Binder design against cellulose synthase subunit D

The target is cellulose synthase subunit D from Azospirillaceae.

Target sequence: MFEKMLFNKRPTVPSLDEGSVRTLAHFVSHSCSPQWRTLLAVLTQDVALLLDLPEAQTRFYRTVGTRLADVTPLPPCTSLSEVQMAASVLWREIGWGWVEFTDAGNVLHITHGAYPVPMLPDQPAEMPSWLAHVLEGTYSRWLQQLGGDGLVARWRNLDAEAGTPFLFDVGRFEEV

Starting minibinder: MTYLQRLRNAGQNLLEIIQRDGIPSDETIDSLERLVDAKDELVSEDDDKVNVNQFVSFLRMLIKKMRKIKAQ

Structure prediction before any mutation:
Amino acid sequence: MFEKMLFNKRPTVPSLDEGSVRTLAHFVSHSCSPQWRTLLAVLTQDVALLLDLPEAQTRFYRTVGTRLADVTPLPPCTSLSEVQMAASVLWREIGWGWVEFTDAGNVLHITHGAYPVPMLPDQPAEMPSWLAHVLEGTYSRWLQQLGGDGLVARWRNLDAEAGTPFLFDVGRFEEV
Amino acid sequence: MTYLQRLRNAGQNLLEIIQRDGIPSDETIDSLERLVDAKDELVSEDDDKVNVNQFVSFLRMLIKKMRKIKAQ
């Protein structure tokens, strides 16, 4: 017995996800600037030496991110698309990659790709968890400034390979 | 031409292929992989090694992803 719907389905052409394409475009045009990358690599290593506890490190970097949002606020935005565009302009200006906001109905997702990895030349590429925590602070603060009382961004893909976009969930979580 | 510039040229060509065809041919992916795998041979003292390593790491992940999609 032939299943009629098997012959009526159009094949779907597989394609690369938009994040991978945007990351490729970023690397074609942008560099992690030598002006600051060595200093940040050393500074983040020193923070690890001075703040033994991972929770203290996380709180420190979230505070850095919060202050970054305060000194570089987004313009007024009335939609997630406008927030994405405004943040994207700022990230492009400083070479910190790209961002996408996705409303999944019951949760807001933030994807941030092509972030810099300030590291010494002889080190393997590692996921820069410090930057993910900075971005938790920055995105949380921007959303709150734009009317999202109590919204925080929280990094979710801690075990991903270096180079994988950061994935954040946005919600009203107890303690950021 | 530095190895980093060769990577960028290959990346730009790959962007154009993706826009046109969606997923590149096996030949294109294999050619990209050969360039990426030649890093230790082709990188020079004139290259920005931090940016080379970041781009190479991304391209290796991209190659795996493209091959996974084609295998489906």
């Amino acid at each position: 017995m032939f299943e009629k719907m098997l012959f009526n389905k159009r094949p779907t052409v597989p394609s690369l996800d938009e994040g991978s394409v945007r990351t490729l475009a970023h690397f074609v045009s942008h560099s992690c600037s030598p002006q600051w990358r060595t200093l940040l690599a050393v500074l983040t290593q020193d923070v690890a030496l001075l703040l033994d506890l991972p929770e203290a490190q996380t709180r420190f970097y979230r505070t850095v991110g919060t202050r970054l949002a305060d000194v570089t606020p987004l313009p007024p935005c009335t939609s997630l698309s406008e927030v994405q565009m405004a943040a994207s302009v700022l990230w492009r200006e400083i070479g910190w990659g790209w961002v996408e906001f996705t409303d999944a109905g019951n949760v807001l997702h933030i994807t941030h790709g092509a972030y810099p990895v300030p590291m010494l030349p002889d080190q393997p590429a590692e996921m820069p968890s410090w930057l993910a925590h900075v971005l938790e602070g920055t995105y949380s603060r921007w959303l709150q400034q734009l009317g999202g009382d109590g919204l925080v961004a929280r990094w979710r893909n801690l075990d991903a390979e270096a180079g994988t976009p950061f994935l954040f969930d946005v919600g009203r979580f107890e303690e950021v | 031409m530095t190895y980093l510039q060769r990577l960028r040229n290959a990346g730009q060509n790959l962007l154009e292929i993706i826009q046109r065809d969606g997923i590149p041919s096996d030949e294109t992916i294999d050619s990209l992989e050969r360039l990426v795998d030649a890093k230790d041979e082709l990188v020079s003292e004139d290259d920005d090694k931090v940016n080379v390593n970041q781009f190479v790491s991304f391209l290796r992940m991209l190659i795996k992803k493209m091959r996974k999609i084609k295998a489906q």

All structures and outcomes here are computed rather than measured, with each change judged by how a prediction model rates the interface.

Round 1 applies p.Asn51Gln to the template, meaning the best binder so far, initially the starting design. Asn51, in helix 3, touches target Ser31 and Cys32 and hydrogen-bonds to the Cys32 backbone. The result is a large predicted loss. Gln51 bonds to Ser31 but leaves Cys32, probably because its extra methylene carries the amide too far.

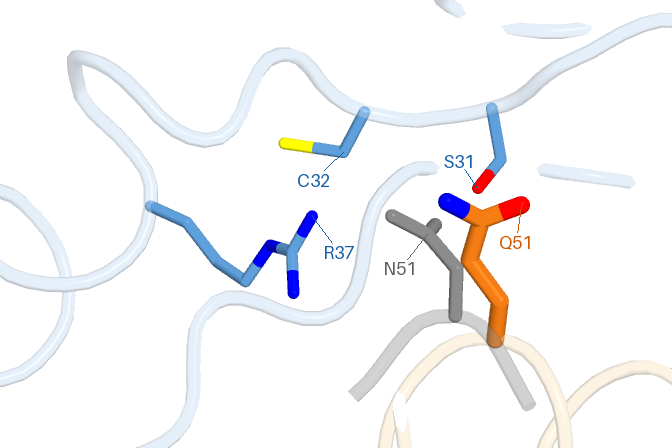
p.Asn51Gln (old side chain gray, new orange) beside target Ser31, Cys32 and Arg37 (blue). Here and below, any dashes link polar atoms that lie close in one sampled model; the discussion ignores those that don't recur across predictions.

Round 2 pairs p.Val50Ile with p.Met66Lys in helix 3. Val50 rests against target Arg37, Met119 and Pro121, and Met66 against target Leu16. The modelled interface deteriorates sharply. Ile50 shifts to target Val117 and Ala125, while Lys66 only grazes Leu16. Either the added bulk or a charge beside leucine could be responsible.

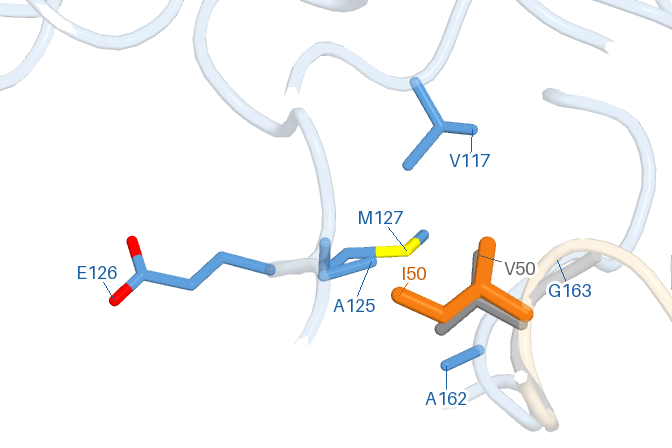
p.Val50Ile near target Val117 and Ala125, with the old binder overlaid on the new pose.

Round 3 tests p.Asp48Glu, in a binder loop where Asp48 forms a salt bridge with target Arg37. This is computed to be unfavorable. The bridge survives, but binder Asn51 loses target Cys32 and binder Arg8 loses the target His30 backbone. The longer acid seems to disturb nearby bonding.

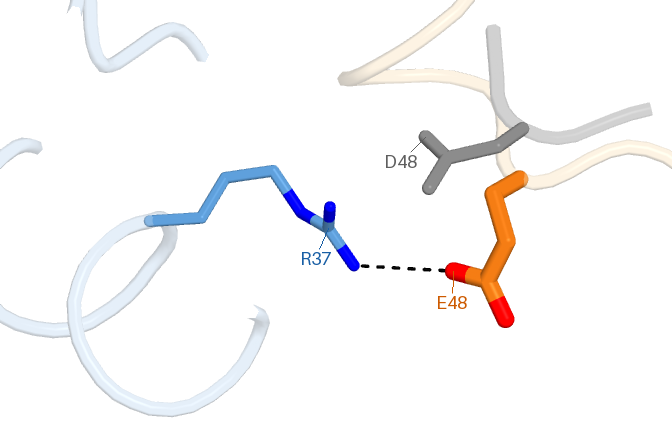
p.Asp48Glu with target Arg37.

Round 4 combines p.Asn51Glu and p.Phe55Tyr. Asn51 holds target Ser31 and Cys32, while Phe55, a helical turn away, lies against target Leu24 and Phe27. The pair is predicted to destabilize the complex severely. Glu51 hardly reaches Ser31, Tyr55 keeps only Phe27, and binder Arg8 loses much of its hold. Excess length at 51 may again contribute.

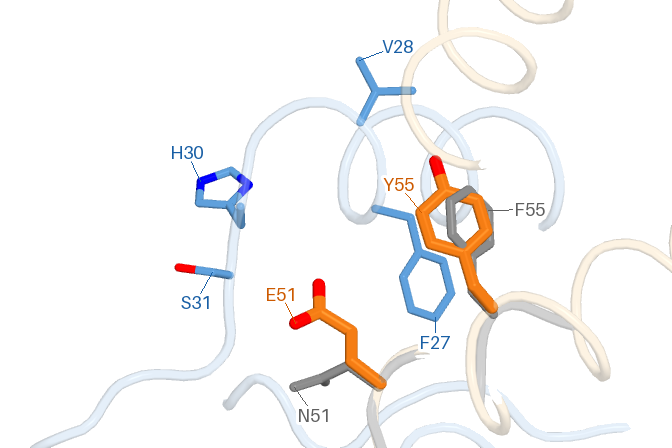
p.Asn51Glu and p.Phe55Tyr near target Phe27 and Ser31, with the old binder overlaid on the new pose.

Round 5 joins p.Asp48Glu to p.Phe55Tyr, altering the bridge to target Arg37 and the ring against target Leu24 and Phe27. A predicted loss follows. Glu48 keeps the bridge, and Tyr55 again lacks Leu24. Glu48 alone fares similarly, so the tyrosine's own effect is unclear.

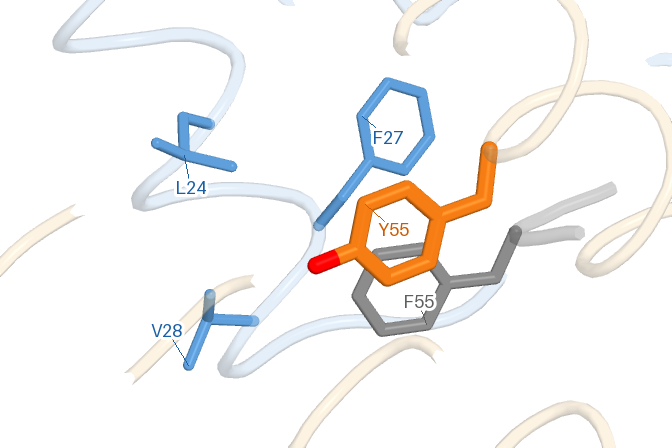
p.Phe55Tyr with target Leu24, Phe27 and Val28.

Round 6 introduces p.Leu14Phe in helix 1 and p.Phe58Tyr in helix 3. Both original residues touch target Leu24, and Phe58 also meets target Thr23 and Phe27. The modelled interface improves, and this design becomes the template. Phe14 only brushes Leu24, while Tyr58 retains the ring contacts and hydrogen-bonds to the target Ser20 backbone. That bond may help, but neither change is isolated.

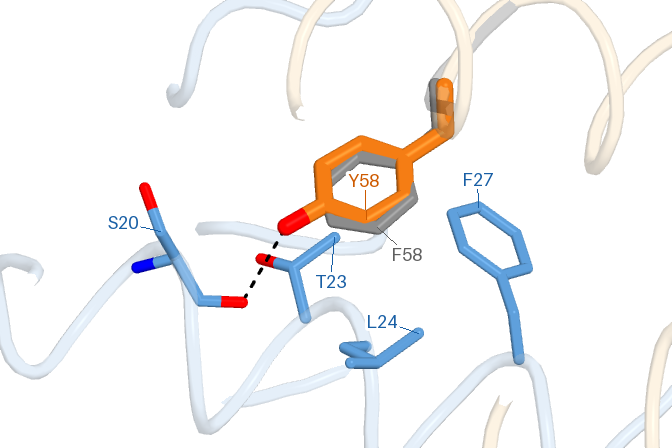
p.Phe58Tyr with target Ser20, Thr23, Leu24 and Phe27.

Round 7 makes p.Asp48Ser and p.Ile69Val. Asp48 pairs with target Arg37, and Ile69, late in helix 3, covers target Pro14 and Leu16. Together they are predicted to impair binding greatly. Ser48 finds no lasting partner, Val69 keeps only Pro14, and binder Arg8 loses backbone bonds. Lost charge and lost nonpolar reach are both plausible causes.

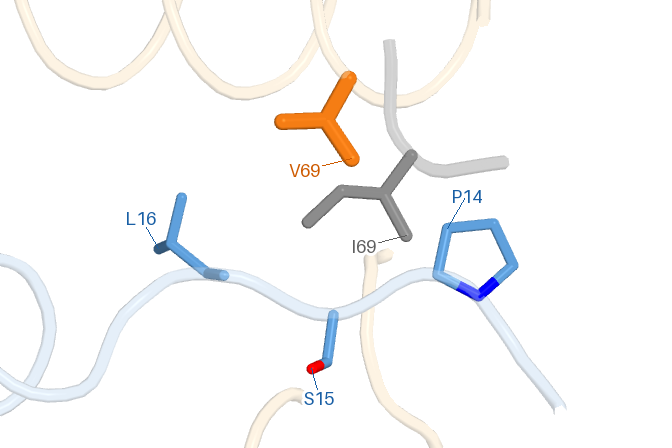
p.Ile69Val with target Pro14, Ser15 and Leu16.

Round 8 tries p.Asn51Asp with p.Tyr58Asn. Asn51 engages target Ser31 and Cys32, and Tyr58 spans target Ser20, Thr23, Leu24 and Phe27. The prediction is essentially unchanged, so the template stays. Asp51, similar in size to asparagine, keeps the Cys32 bond and adds a Ser31 hydrogen bond and a salt bridge to target Arg37. Asn58 retains only Phe27, so opposing effects may cancel.

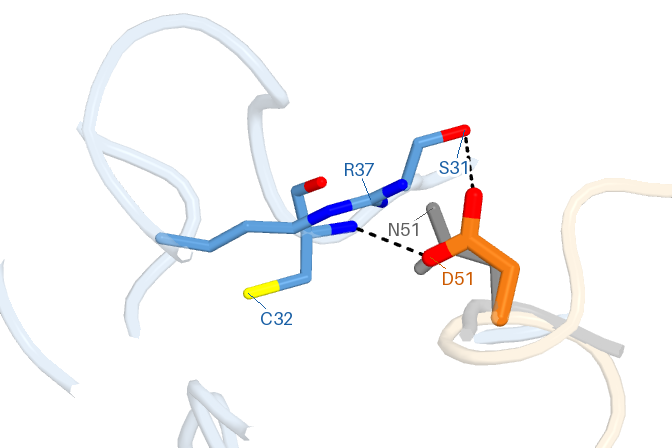
p.Asn51Asp with target Ser31, Cys32 and Arg37.

Round 9 tests p.Arg8Met in helix 1. Arg8 hydrogen-bonds to target Ser31 and to the backbone of target Phe27, Val28 and His30. The change is computed to be highly unfavorable. Met8 merely touches target Ser29. Arginine's guanidinium can donate to several carbonyls at the end of a target helix, which methionine cannot do, and this likely explains the loss.

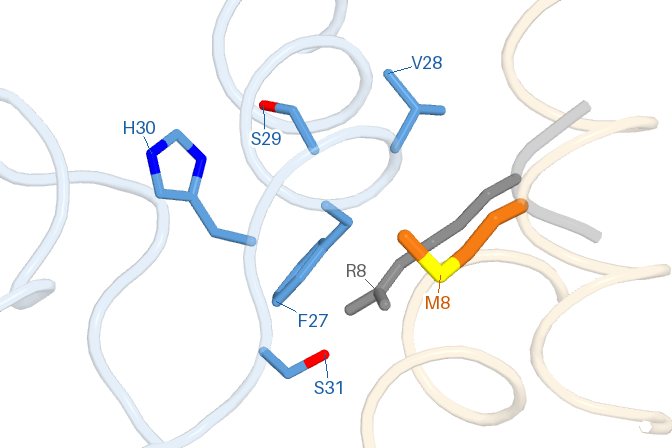
p.Arg8Met with target Phe27, Val28, Ser29, His30 and Ser31.

Round 10 brings p.Val50Thr and p.Met66Gln. Val50 contacts target Arg37 and Pro121, and Met66 contacts target Leu16. They are predicted to destabilize the complex. Thr50 trades Pro121 for a hydrogen bond to the target Met119 backbone, and Gln66 stays on Leu16. Added polarity may suit either nonpolar contact poorly.

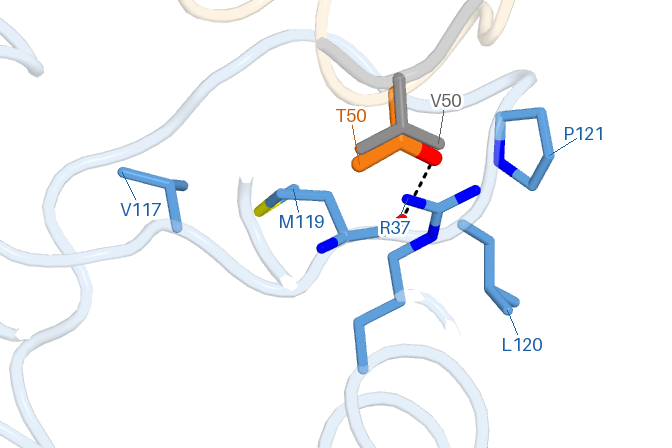
p.Val50Thr with target Arg37, Met119 and Pro121.

Round 11 makes p.Tyr58Arg, replacing the ring that touches target Thr23, Leu24 and Phe27 and bonds to the target Ser20 backbone. This gives a predicted gain, and the design becomes the template. Arg58 keeps Phe27, reaches target Gly163 and hydrogen-bonds to the target Tyr115 backbone, while binder Phe14 settles against Leu24. Arginine's length apparently lets it link the target's helix to neighboring loops.

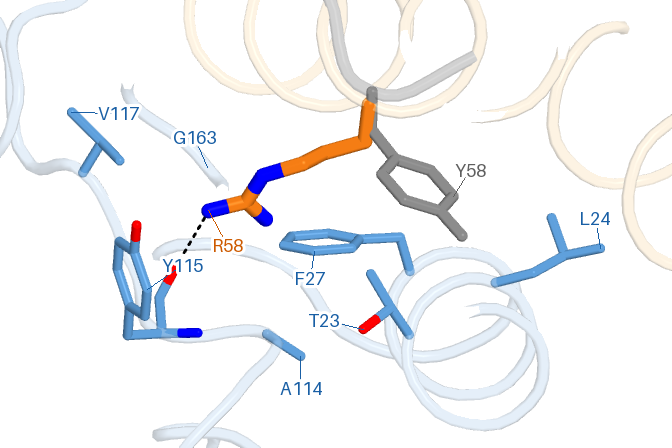
p.Tyr58Arg with target Phe27, Tyr115 and Gly163.

Round 12 combines p.Arg8Glu and p.Asp48His. Arg8 bonds along the target from Phe27 to Ser31, and Asp48 pairs with target Arg37. The predicted loss is large. The model cannot place the binder reliably, so new contacts are unknown. Glutamate cannot donate to carbonyls and histidine lacks the acid's charge, so both are suspect.

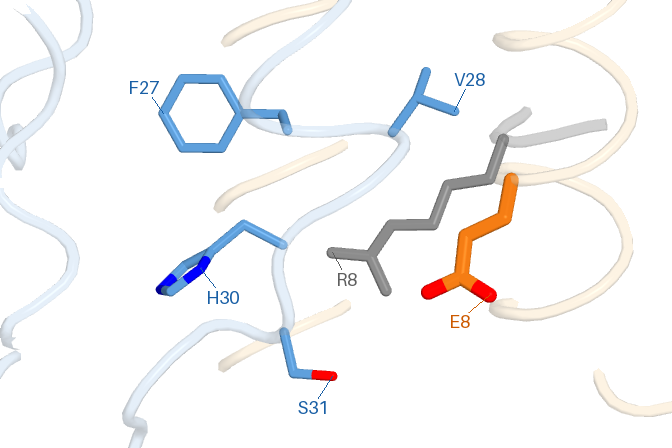
p.Arg8Glu with target Phe27, Val28, His30 and Ser31.

Round 13 applies p.Met61Tyr and p.Lys65Thr in helix 3. Met61 lies along target Glu161, Gly163 and Thr164. Lys65 touches target Leu16, forms a salt bridge with target Asp17 and hydrogen-bonds to target Ser20. The modelled interface deteriorates greatly. Tyr61 loses Gly163, and Thr65 scarcely meets the lysine's partners. Threonine is probably too short, though the tyrosine may share responsibility.

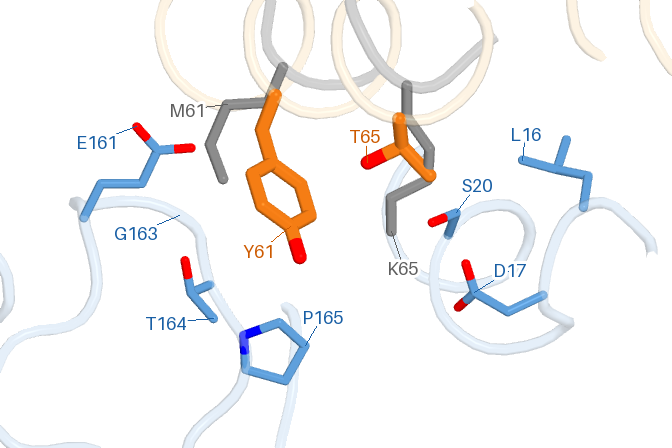
p.Met61Tyr and p.Lys65Thr with target Leu16, Asp17, Ser20, Glu161 and Thr164.

Round 14 pairs p.Leu15Met with p.Asp48Tyr. Leu15, in helix 1, sits against target Leu24 and Ala25, and Asp48 bridges to target Arg37. The combination is predicted to impair binding severely. No dependable pose emerges to explain this, although removing the acid again accompanies a large loss.

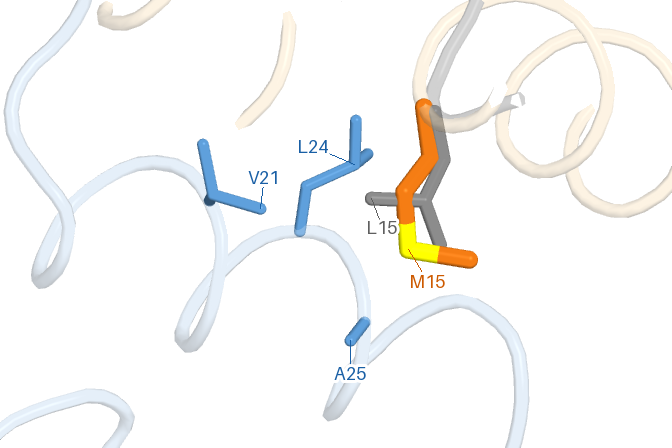
p.Leu15Met with target Val21, Leu24 and Ala25.

Round 15 tries p.Asn51His with p.Lys65Thr. Asn51 contacts target Ser31 and Cys32, and Lys65 contacts target Leu16, Asp17 and Ser20. These changes are computed to be strongly unfavorable. His51 bonds to the backbone of target Phe27 and His30, and binder Arg8 loses those bonds along with the one to Ser31. Thr65 only skims Leu16, so either site may contribute.

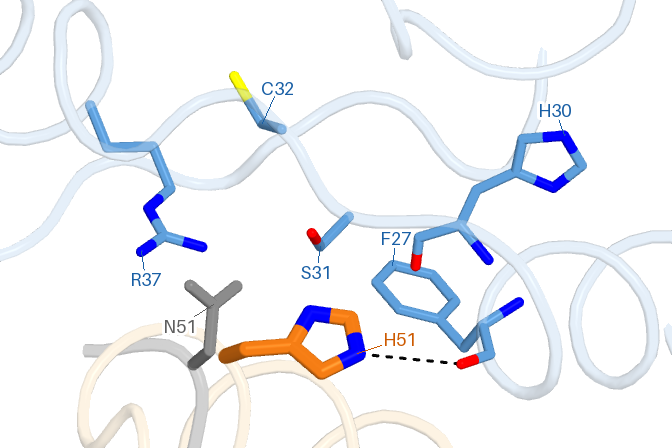
p.Asn51His with target Phe27, His30, Ser31 and Cys32.

Round 16 introduces p.Gln12Asn in helix 1 and p.Leu62Tyr in helix 3. Gln12 touches target Val28, and Leu62 sits between target Leu16 and Leu24. A large predicted loss results. Asn12 keeps Val28 and Tyr62 adds backbone bonds to target Ser20 and Leu24, yet binder Arg8 loses its backbone bonds. The bulky ring may shift the binder, though it is not tested alone.

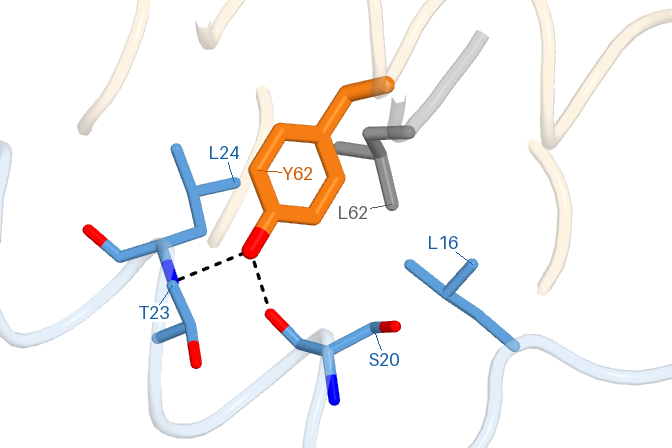
p.Leu62Tyr with target Leu16, Ser20, Thr23 and Leu24.

Round 17 tests p.Asn51His alone, replacing the amide that bonds to the target Cys32 backbone. It is predicted to destabilize the complex greatly. His51 leaves Cys32, touches target Phe27 and Ser31 and bonds to the target His30 backbone, while binder Arg8 loses its bonds to those residues. The ring appears to compete with Arg8, and this change suffices for a loss as large as in round 15.

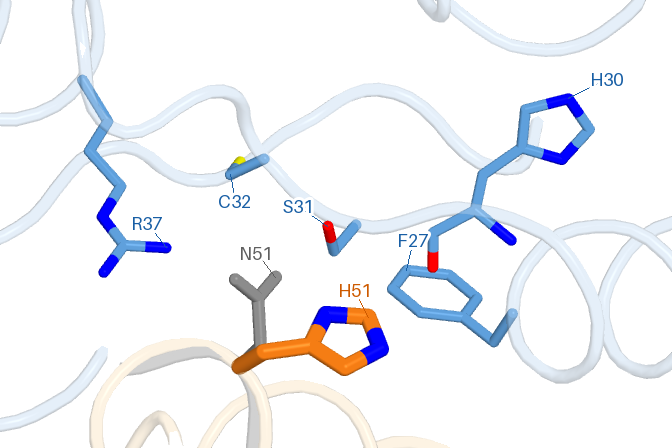
p.Asn51His with target Phe27, His30, Ser31 and Cys32.

The best design comes from round 11. It differs from the start by p.Leu14Phe and p.Phe58Arg, which together give a large predicted gain and a confidently modelled interface.

Final sequence: MTYLQRLRNAGQNFLEIIQRDGIPSDETIDSLERLVDAKDELVSEDDDKVNVNQFVSRLRMLIKKMRKIKAQ

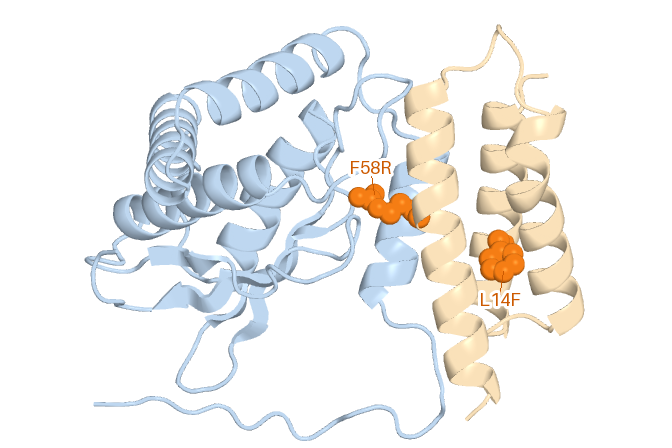
The final complex, with the target pale blue, the binder pale orange and the changed side chains as orange spheres.

Against this target, the predictions favor a precise polar network. Binder position 8 needs arginine to bond with the target from Phe27 to Ser31. Position 51 suits a short side chain that bonds to the Cys32 backbone, namely asparagine or possibly aspartate, and position 48 suits aspartate opposite target Arg37. At 58, arginine reaching the target Tyr115 backbone is preferred to tyrosine.

Around this network, the best model covers target Leu16, Leu24 and Phe27 with nonpolar binder residues, including Phe14, Leu15, Phe55, Leu62, Met66 and Ile69. It also keeps binder Val50 by target Pro121 and binder Lys65 by target Asp17. Support for these choices is weaker because they were only changed in pairs. The predictions argue against longer or bulkier residues at 51, lengthening or removing the acid at 48, and new hydrogen bonds that come at the expense of those made by Arg8.